# A nanobody against toluene monooxygenase

The target was toluene monooxygenase from Actinomycetota, possibly a single domain of it: MALMPVQGQVLGDFVINLVPIDSEDSMDVVAEKIAYHSVNRRVAKQDKPLRVRHHGHVLPRDATAESAGVGALDYLEAFYSDGAP

Here is the starting nanobody, numbered sequentially along its chain: QVQLVESGGGLVQAGGSLRLSCAASGLTSSNTLMAWFRRAPGKEREFVAAIIWGSGITYYADSVKGRFTISRDHAKNTVSLQMNSLRPEDTAVYYCAALEIDGLYRISPRKRDLYWGQGTRVTVSA

Modelled complex:
Amino acid sequence: MALMPVQGQVLGDFVINLVPIDSEDSMDVVAEKIAYHSVNRRVAKQDKPLRVRHHGHVLPRDATAESAGVGALDYLEAFYSDGAP
Amino acid sequence: QVQLVESGGGLVQAGGSLRLSCAASGLTSSNTLMAWFRRAPGKEREFVAAIIWGSGITYYADSVKGRFTISRDHAKNTVSLQMNSLRPEDTAVYYCAALEIDGLYRISPRKRDLYWGQGTRVTVSA
Repeated sequence: MALMPVQGQVLGDFVINLVPIDSEDSMDVVAEKIAYHSVNRRVAKQDKPLRVRHHGHVLPRDATAESAGVGALDYLEAFYSDGAP
Repeated sequence: QVQLVESGGGLVQAGGSLRLSCAASGLTSSNTLMAWFRRAPGKEREFVAAIIWGSGITYYADSVKGRFTISRDHAKNTVSLQMNSLRPEDTAVYYCAALEIDGLYRISPRKRDLYWGQGTRVTVSA
């Protein structure tokens, strides 16, 4: 278990934040951390799950940052999704 | 423009210590994240440690926590990595890296890629 910084952005926001995450965080938790300073501010909250995109690919919600191969200072995009697994 | 120069690498026996330094120049942000990464032979680059220049907040990989310490020296404009209790698996080329941060941990839109140094080799013998 290790804290690491990533570059996080919510789709629709113009701000990229330096976001500390844990290597054992699930993508759901990672998405929440990315959203913390963006949703209900510059981006409206939606009644859909937030998903995480890394290197152009949507990651499984239950994958950890470690198991998905997310590295420190990688760029992650969180976006509201209509339910693809 | 931005230049990062590492030094302090070498050969050391397991259990020993080394101190790496990274001299930075050309950075225009008032607040920068400085980091160390390493690449072992045949492996992918991995994160070691980072420090936010202005705040002094630090981050460490699990594999080095408690053994390595990242620090900054404002007078010398350097970031250092003190490596204690070295193990053979710490053998790698160590790279200094920088990410420009603007404001409250906001990353500059044009600078989200890291700047990299040339690397310094660390070999830890059994």

Every structure here was modeled, and each binding outcome was predicted from that interface, not measured.

## The CDR2 and CDR1 loops

Let's begin in the binder's CDR2, with G to L at position 54. Predicted binding improved, and this became the current lead. Neither residue held a steady contact with the target, so the contacts offered no explanation.

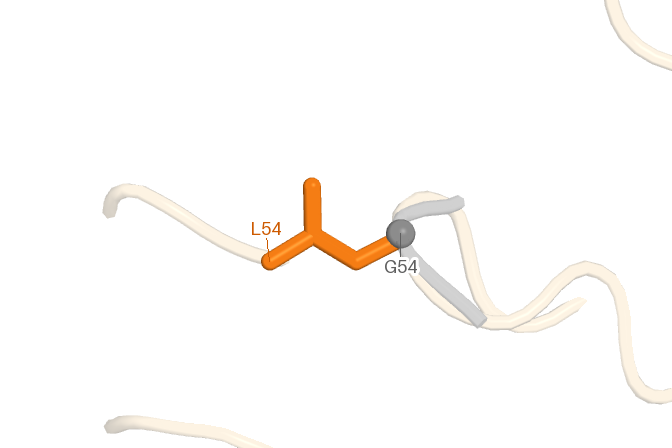
G to L at position 54, with no target residue near enough to draw; close-ups show old side chains in gray, new ones in orange and target residues in blue. Throughout, dashed lines are the polar contacts of just the one model drawn; the description keeps to bonds found in a majority of the models.

Next came S to F at position 29, in CDR1. The design ranked better, and the substitution was carried forward. Again the reason was unclear: neither side chain engaged the target, and binder L33 even lost its contact with target P5.

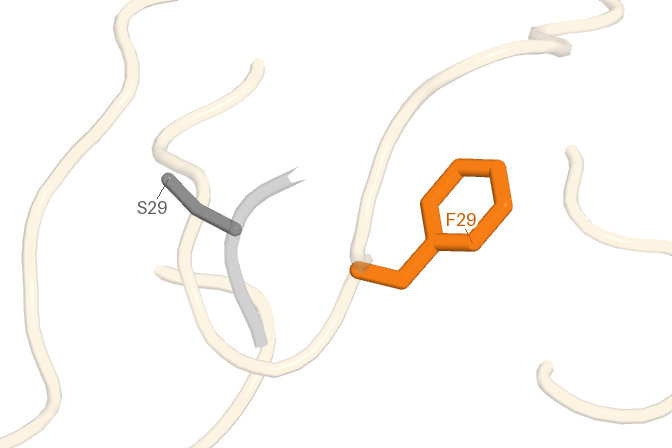
S to F at position 29, with the old binder laid onto the new pose and no target residue nearby.

Two residues along, N to D at position 31 left predicted binding about unchanged, so the current lead stayed. Neither the amide nor the acid had a lasting partner on the target. Elsewhere, binder L33 regained target P5, while binder I52 left target L18.

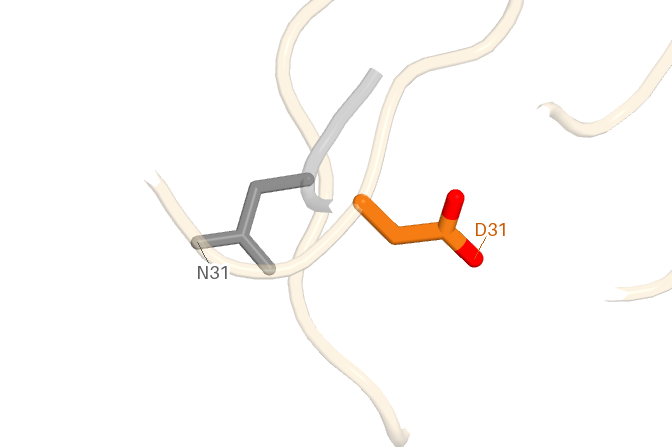
N to D at position 31, with no target residue in range.

## CDR3 and target Q7 and L73

Now to CDR3, where L to Q at position 114 sharply reduced predicted binding. The leucine had rested against target L73, whereas glutamine only grazed target Q7. The backbone hydrogen bond from binder R112 to that same Q7 also disappeared. A polar amide was probably a poor partner for the target's greasy leucine.

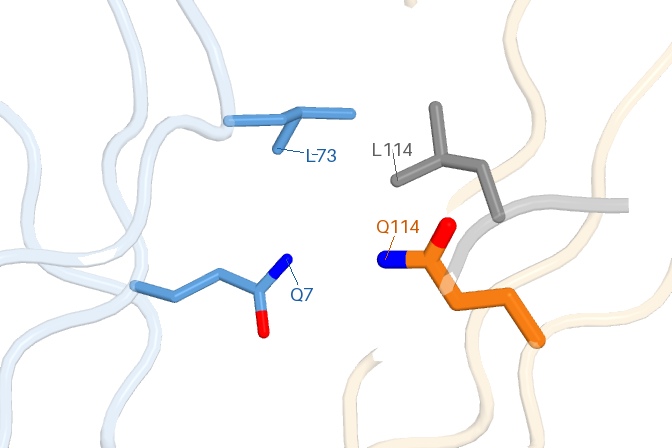
L to Q at position 114, beside target Q7 and L73.

With R to A at position 110, also in CDR3, the design ranked about the same and was not kept. Neither residue touched the target consistently, which may be why the positive charge was dispensable.

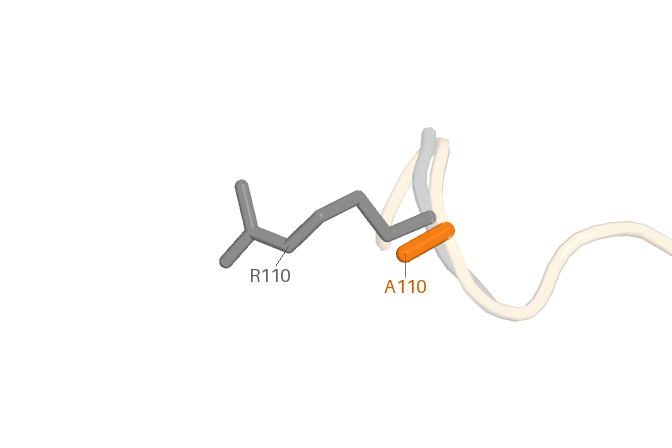
R to A at position 110, with no target residue close enough to show.

What about L to T at position 99, in the same loop? It ranked far worse. Leucine had leaned on target Q7, while the shorter, more polar threonine made no stable contact, suggesting that nonpolar reach mattered. A new contact between binder I101 and target L18 evidently did not compensate.

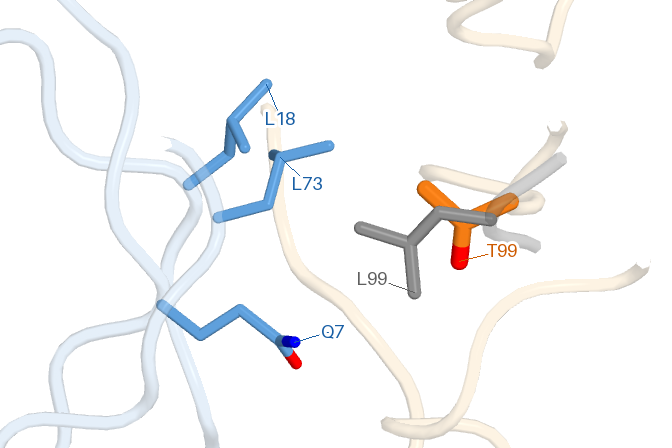
L to T at position 99, with target Q7, L18 and L73.

## Along the target's strands

Back in CDR2, Y to M at position 59 was predicted to diminish binding greatly. Tyrosine had covered L3, M4 and P5 on a target strand. Methionine kept the latter two and reached target P20, and binder framework residues F37 and F47 gained contacts. So there was plenty of touching, but perhaps a flexible chain could not replace a flat, rigid ring.

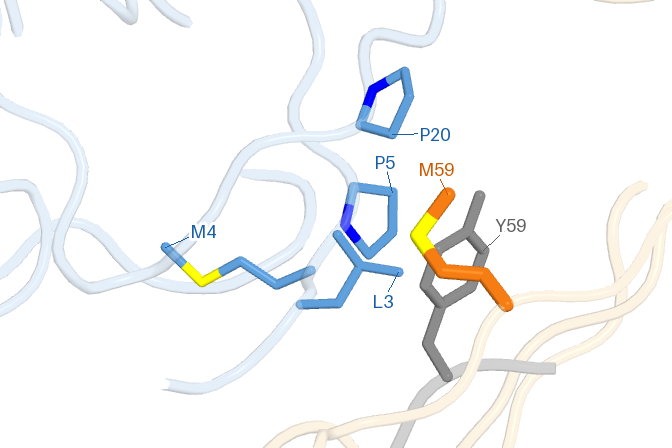
Y to M at position 59, with target L3, M4, P5 and P20.

The following round brought P to A at position 109, in CDR3, and ranked far worse. Proline had nestled against target I16; alanine merely brushed that residue and target F14. The cost may have come from lost hydrophobic packing, a looser loop, or both.

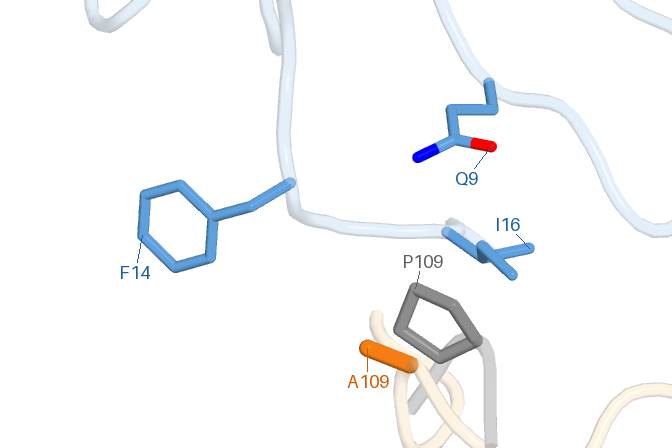
P to A at position 109, near target Q9, F14 and I16.

Then three substitutions came together: F to S at position 29, W to T at position 53 and P to L at position 109. Predicted binding was reduced. The leucine lay against target F14 and I16, while binder positions 29 and 53 had no steady contacts before or after. Notice that this round undid an earlier gain at position 29, so we cannot simply blame the leucine.

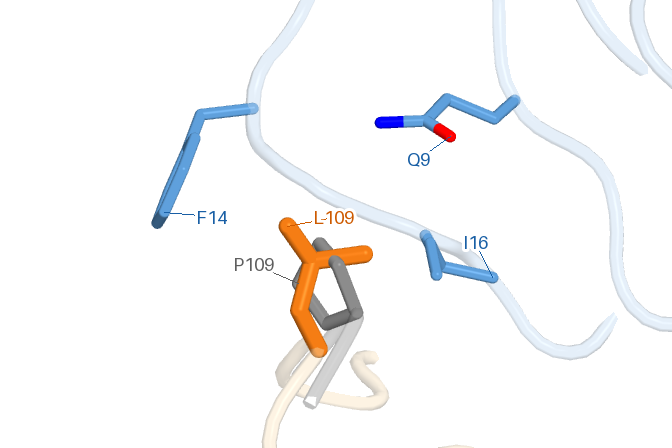
P to L at position 109, near target Q9, F14 and I16.

## Around target L73 and Y75

Returning to CDR3, L to I at position 114 ranked worse than the current lead. Both isomers met target L73, although several contacts shifted elsewhere. Hydrophobicity alone was apparently not enough, and branching closer to the backbone may have altered the fit.

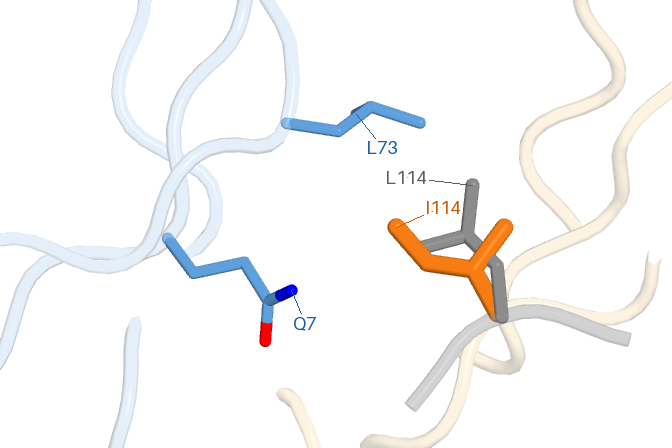
L to I at position 114, beside target Q7 and L73.

In CDR1, L to Y at position 33 caused a large drop in predicted binding. Leucine had sat against target L18 and L73. The variant could not be placed reliably on the target, so its contacts were unknown. Plausibly, tyrosine was too bulky for that hydrophobic spot.

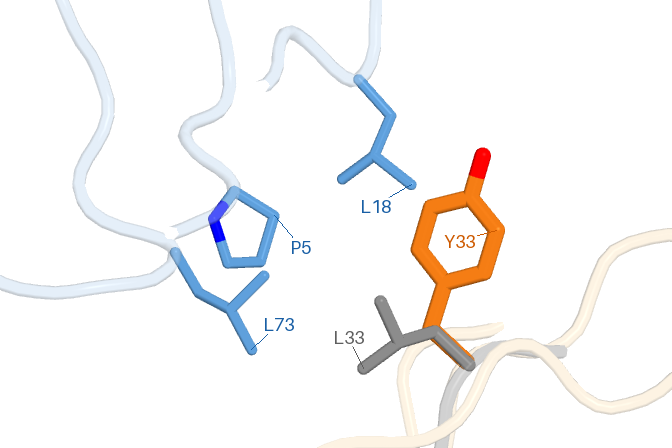
L to Y at position 33, with the variant laid onto the earlier pose beside target P5, L18 and L73.

The next substitution, R to L at position 112 in CDR3, ranked far worse. Arginine had lain against target I16 and Y75 while its backbone hydrogen-bonded to target Q7. Leucine preserved all but the Y75 contact, and binder P109 also came away from target I16. This round alone could not separate lost packing from lost charge.

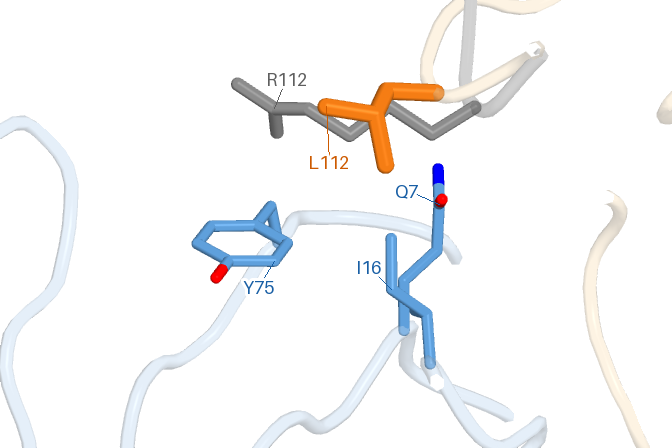
R to L at position 112, with target Q7, I16 and Y75.

## Across the CDR loops

Consider N to D at position 31, T to V at position 32 and R to A at position 110. Together they were predicted to boost binding, and all three entered the current lead. None of these positions engaged the target steadily, before or after. Binder L33 regained target P5, while binder I52 and I107 lost target L18 and Q7, respectively, which hardly explained the gain. The substitutions at 31 and 110 had each been neutral alone, pointing to either the valine or a combined effect.

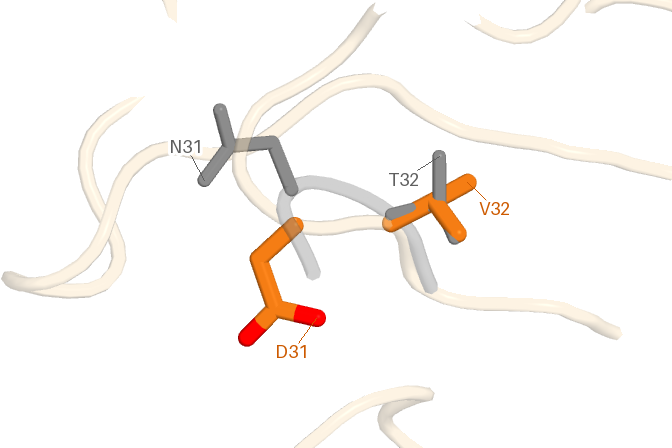
N to D at position 31 and T to V at position 32, with no target residue nearby.

Another round combined A to V at position 35, Y to S at position 59 and S to V at position 108. It ranked worse. Binder S59 only skimmed target L3 and P5, on the strand that tyrosine had covered. Binder position 35 still grazed target L73, and position 108 lost its faint touch on target I16. The missing ring was a plausible cause, though not an isolated one.

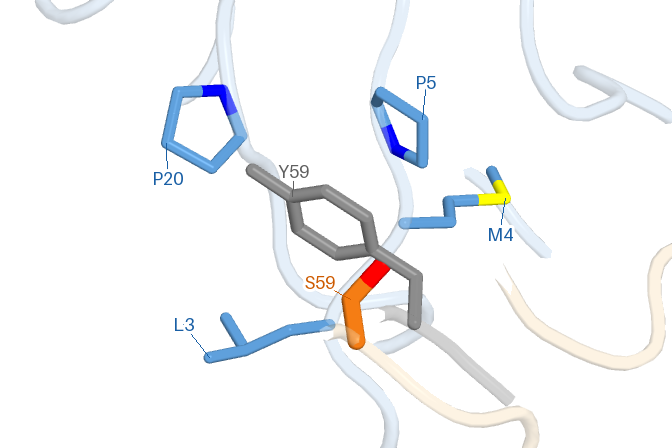
Y to S at position 59, with target L3, M4, P5 and P20.

In CDR3, R to W at position 112 ranked far worse. The binder adopted a different pose. In place of arginine's partners, target Q7, I16 and Y75, tryptophan met target N17, V19, P20, Y36 and H37, with hydrogen bonds to target K33 and H37. The bulky, uncharged ring may not have suited the original site.

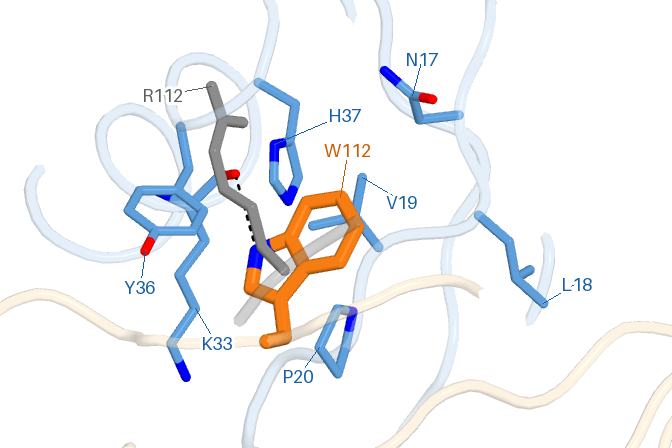
R to W at position 112, with the old binder laid onto the new pose near target N17, V19, P20, K33, Y36 and H37.

With Y to E at position 59, I to V at position 101 and S to L at position 108, predicted binding fell steeply. Glutamate retained just a glancing contact with target L3, while the two CDR3 positions kept their light touches on target L18 and I16. A charge probably suited the nonpolar strand poorly, but the other substitutions could have contributed.

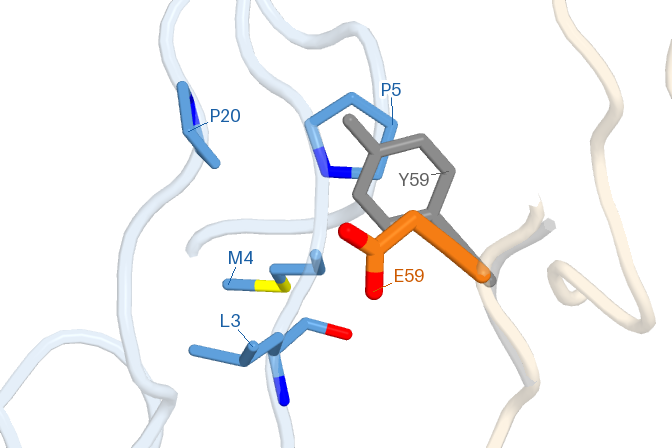
Y to E at position 59, with target L3, M4, P5 and P20.

And Y to F at position 59, alone? Predicted binding was essentially unchanged, and tyrosine stayed. Phenylalanine held target M4 and P5 but let go of L3. Since methionine had lost that same contact and fared far worse, the ring seemed to matter more than either the hydroxyl or reaching target L3.

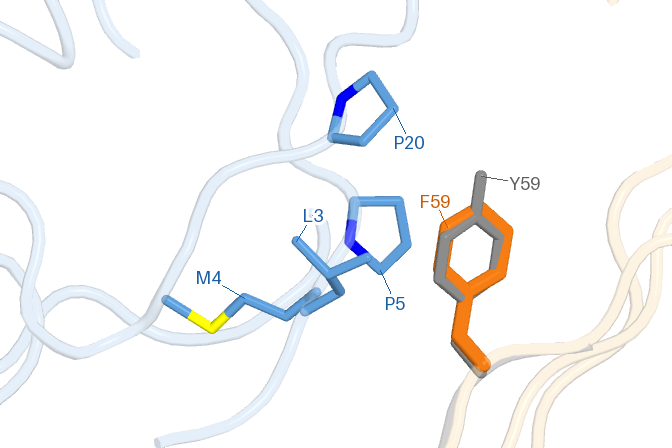
Y to F at position 59, with target L3, M4, P5 and P20.

With R to K at position 112, the design ranked about the same, and arginine stayed. Lysine kept the backbone hydrogen bond to target Q7 and the contact with target I16 but lost target Y75, just as leucine had. That suggested a long, positively charged side chain mattered more than touching Y75.

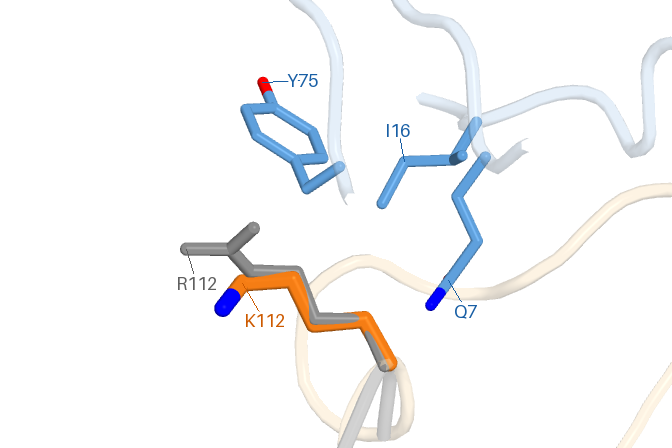
R to K at position 112, with target Q7, I16 and Y75.

## The whole interface

The best design overall carried F29, D31, V32, L54 and A110, and ranked far better than the start: QVQLVESGGGLVQAGGSLRLSCAASGLTFSDVLMAWFRRAPGKEREFVAAIIWLSGITYYADSVKGRFTISRDHAKNTVSLQMNSLRPEDTAVYYCAALEIDGLYRISPAKRDLYWGQGTRVTVSA

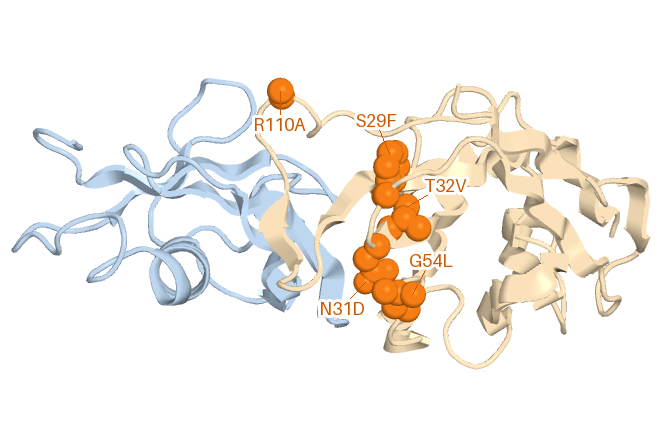
The whole final complex, with the target in pale blue, the binder in pale orange and side chains that differ from the start as orange spheres.

So what did this target want? The final interface was modeled with confidence, yet none of those five substitutions touched the target steadily, and their benefit remained unexplained. Other residues made the contacts. Binder Y105 and I107 formed backbone hydrogen bonds with target L18 and I16, while framework F37, F47 and D62 met target L73, A72 and M1. None of these was varied.

Where the interface was varied, the predictions favored leucine at binder position 33 against target P5, L18 and L73, at 99 against target Q7, and at 114 against target L73. They also favored an aromatic ring at 59 over target M4 and P5, proline at 109 beside target F14 and I16, and arginine or lysine at 112. They argued against extra bulk at 33, polar replacements at 99 or 114, even isoleucine at 114, losing the ring at 59, shrinking 109, and hydrophobic side chains at 112.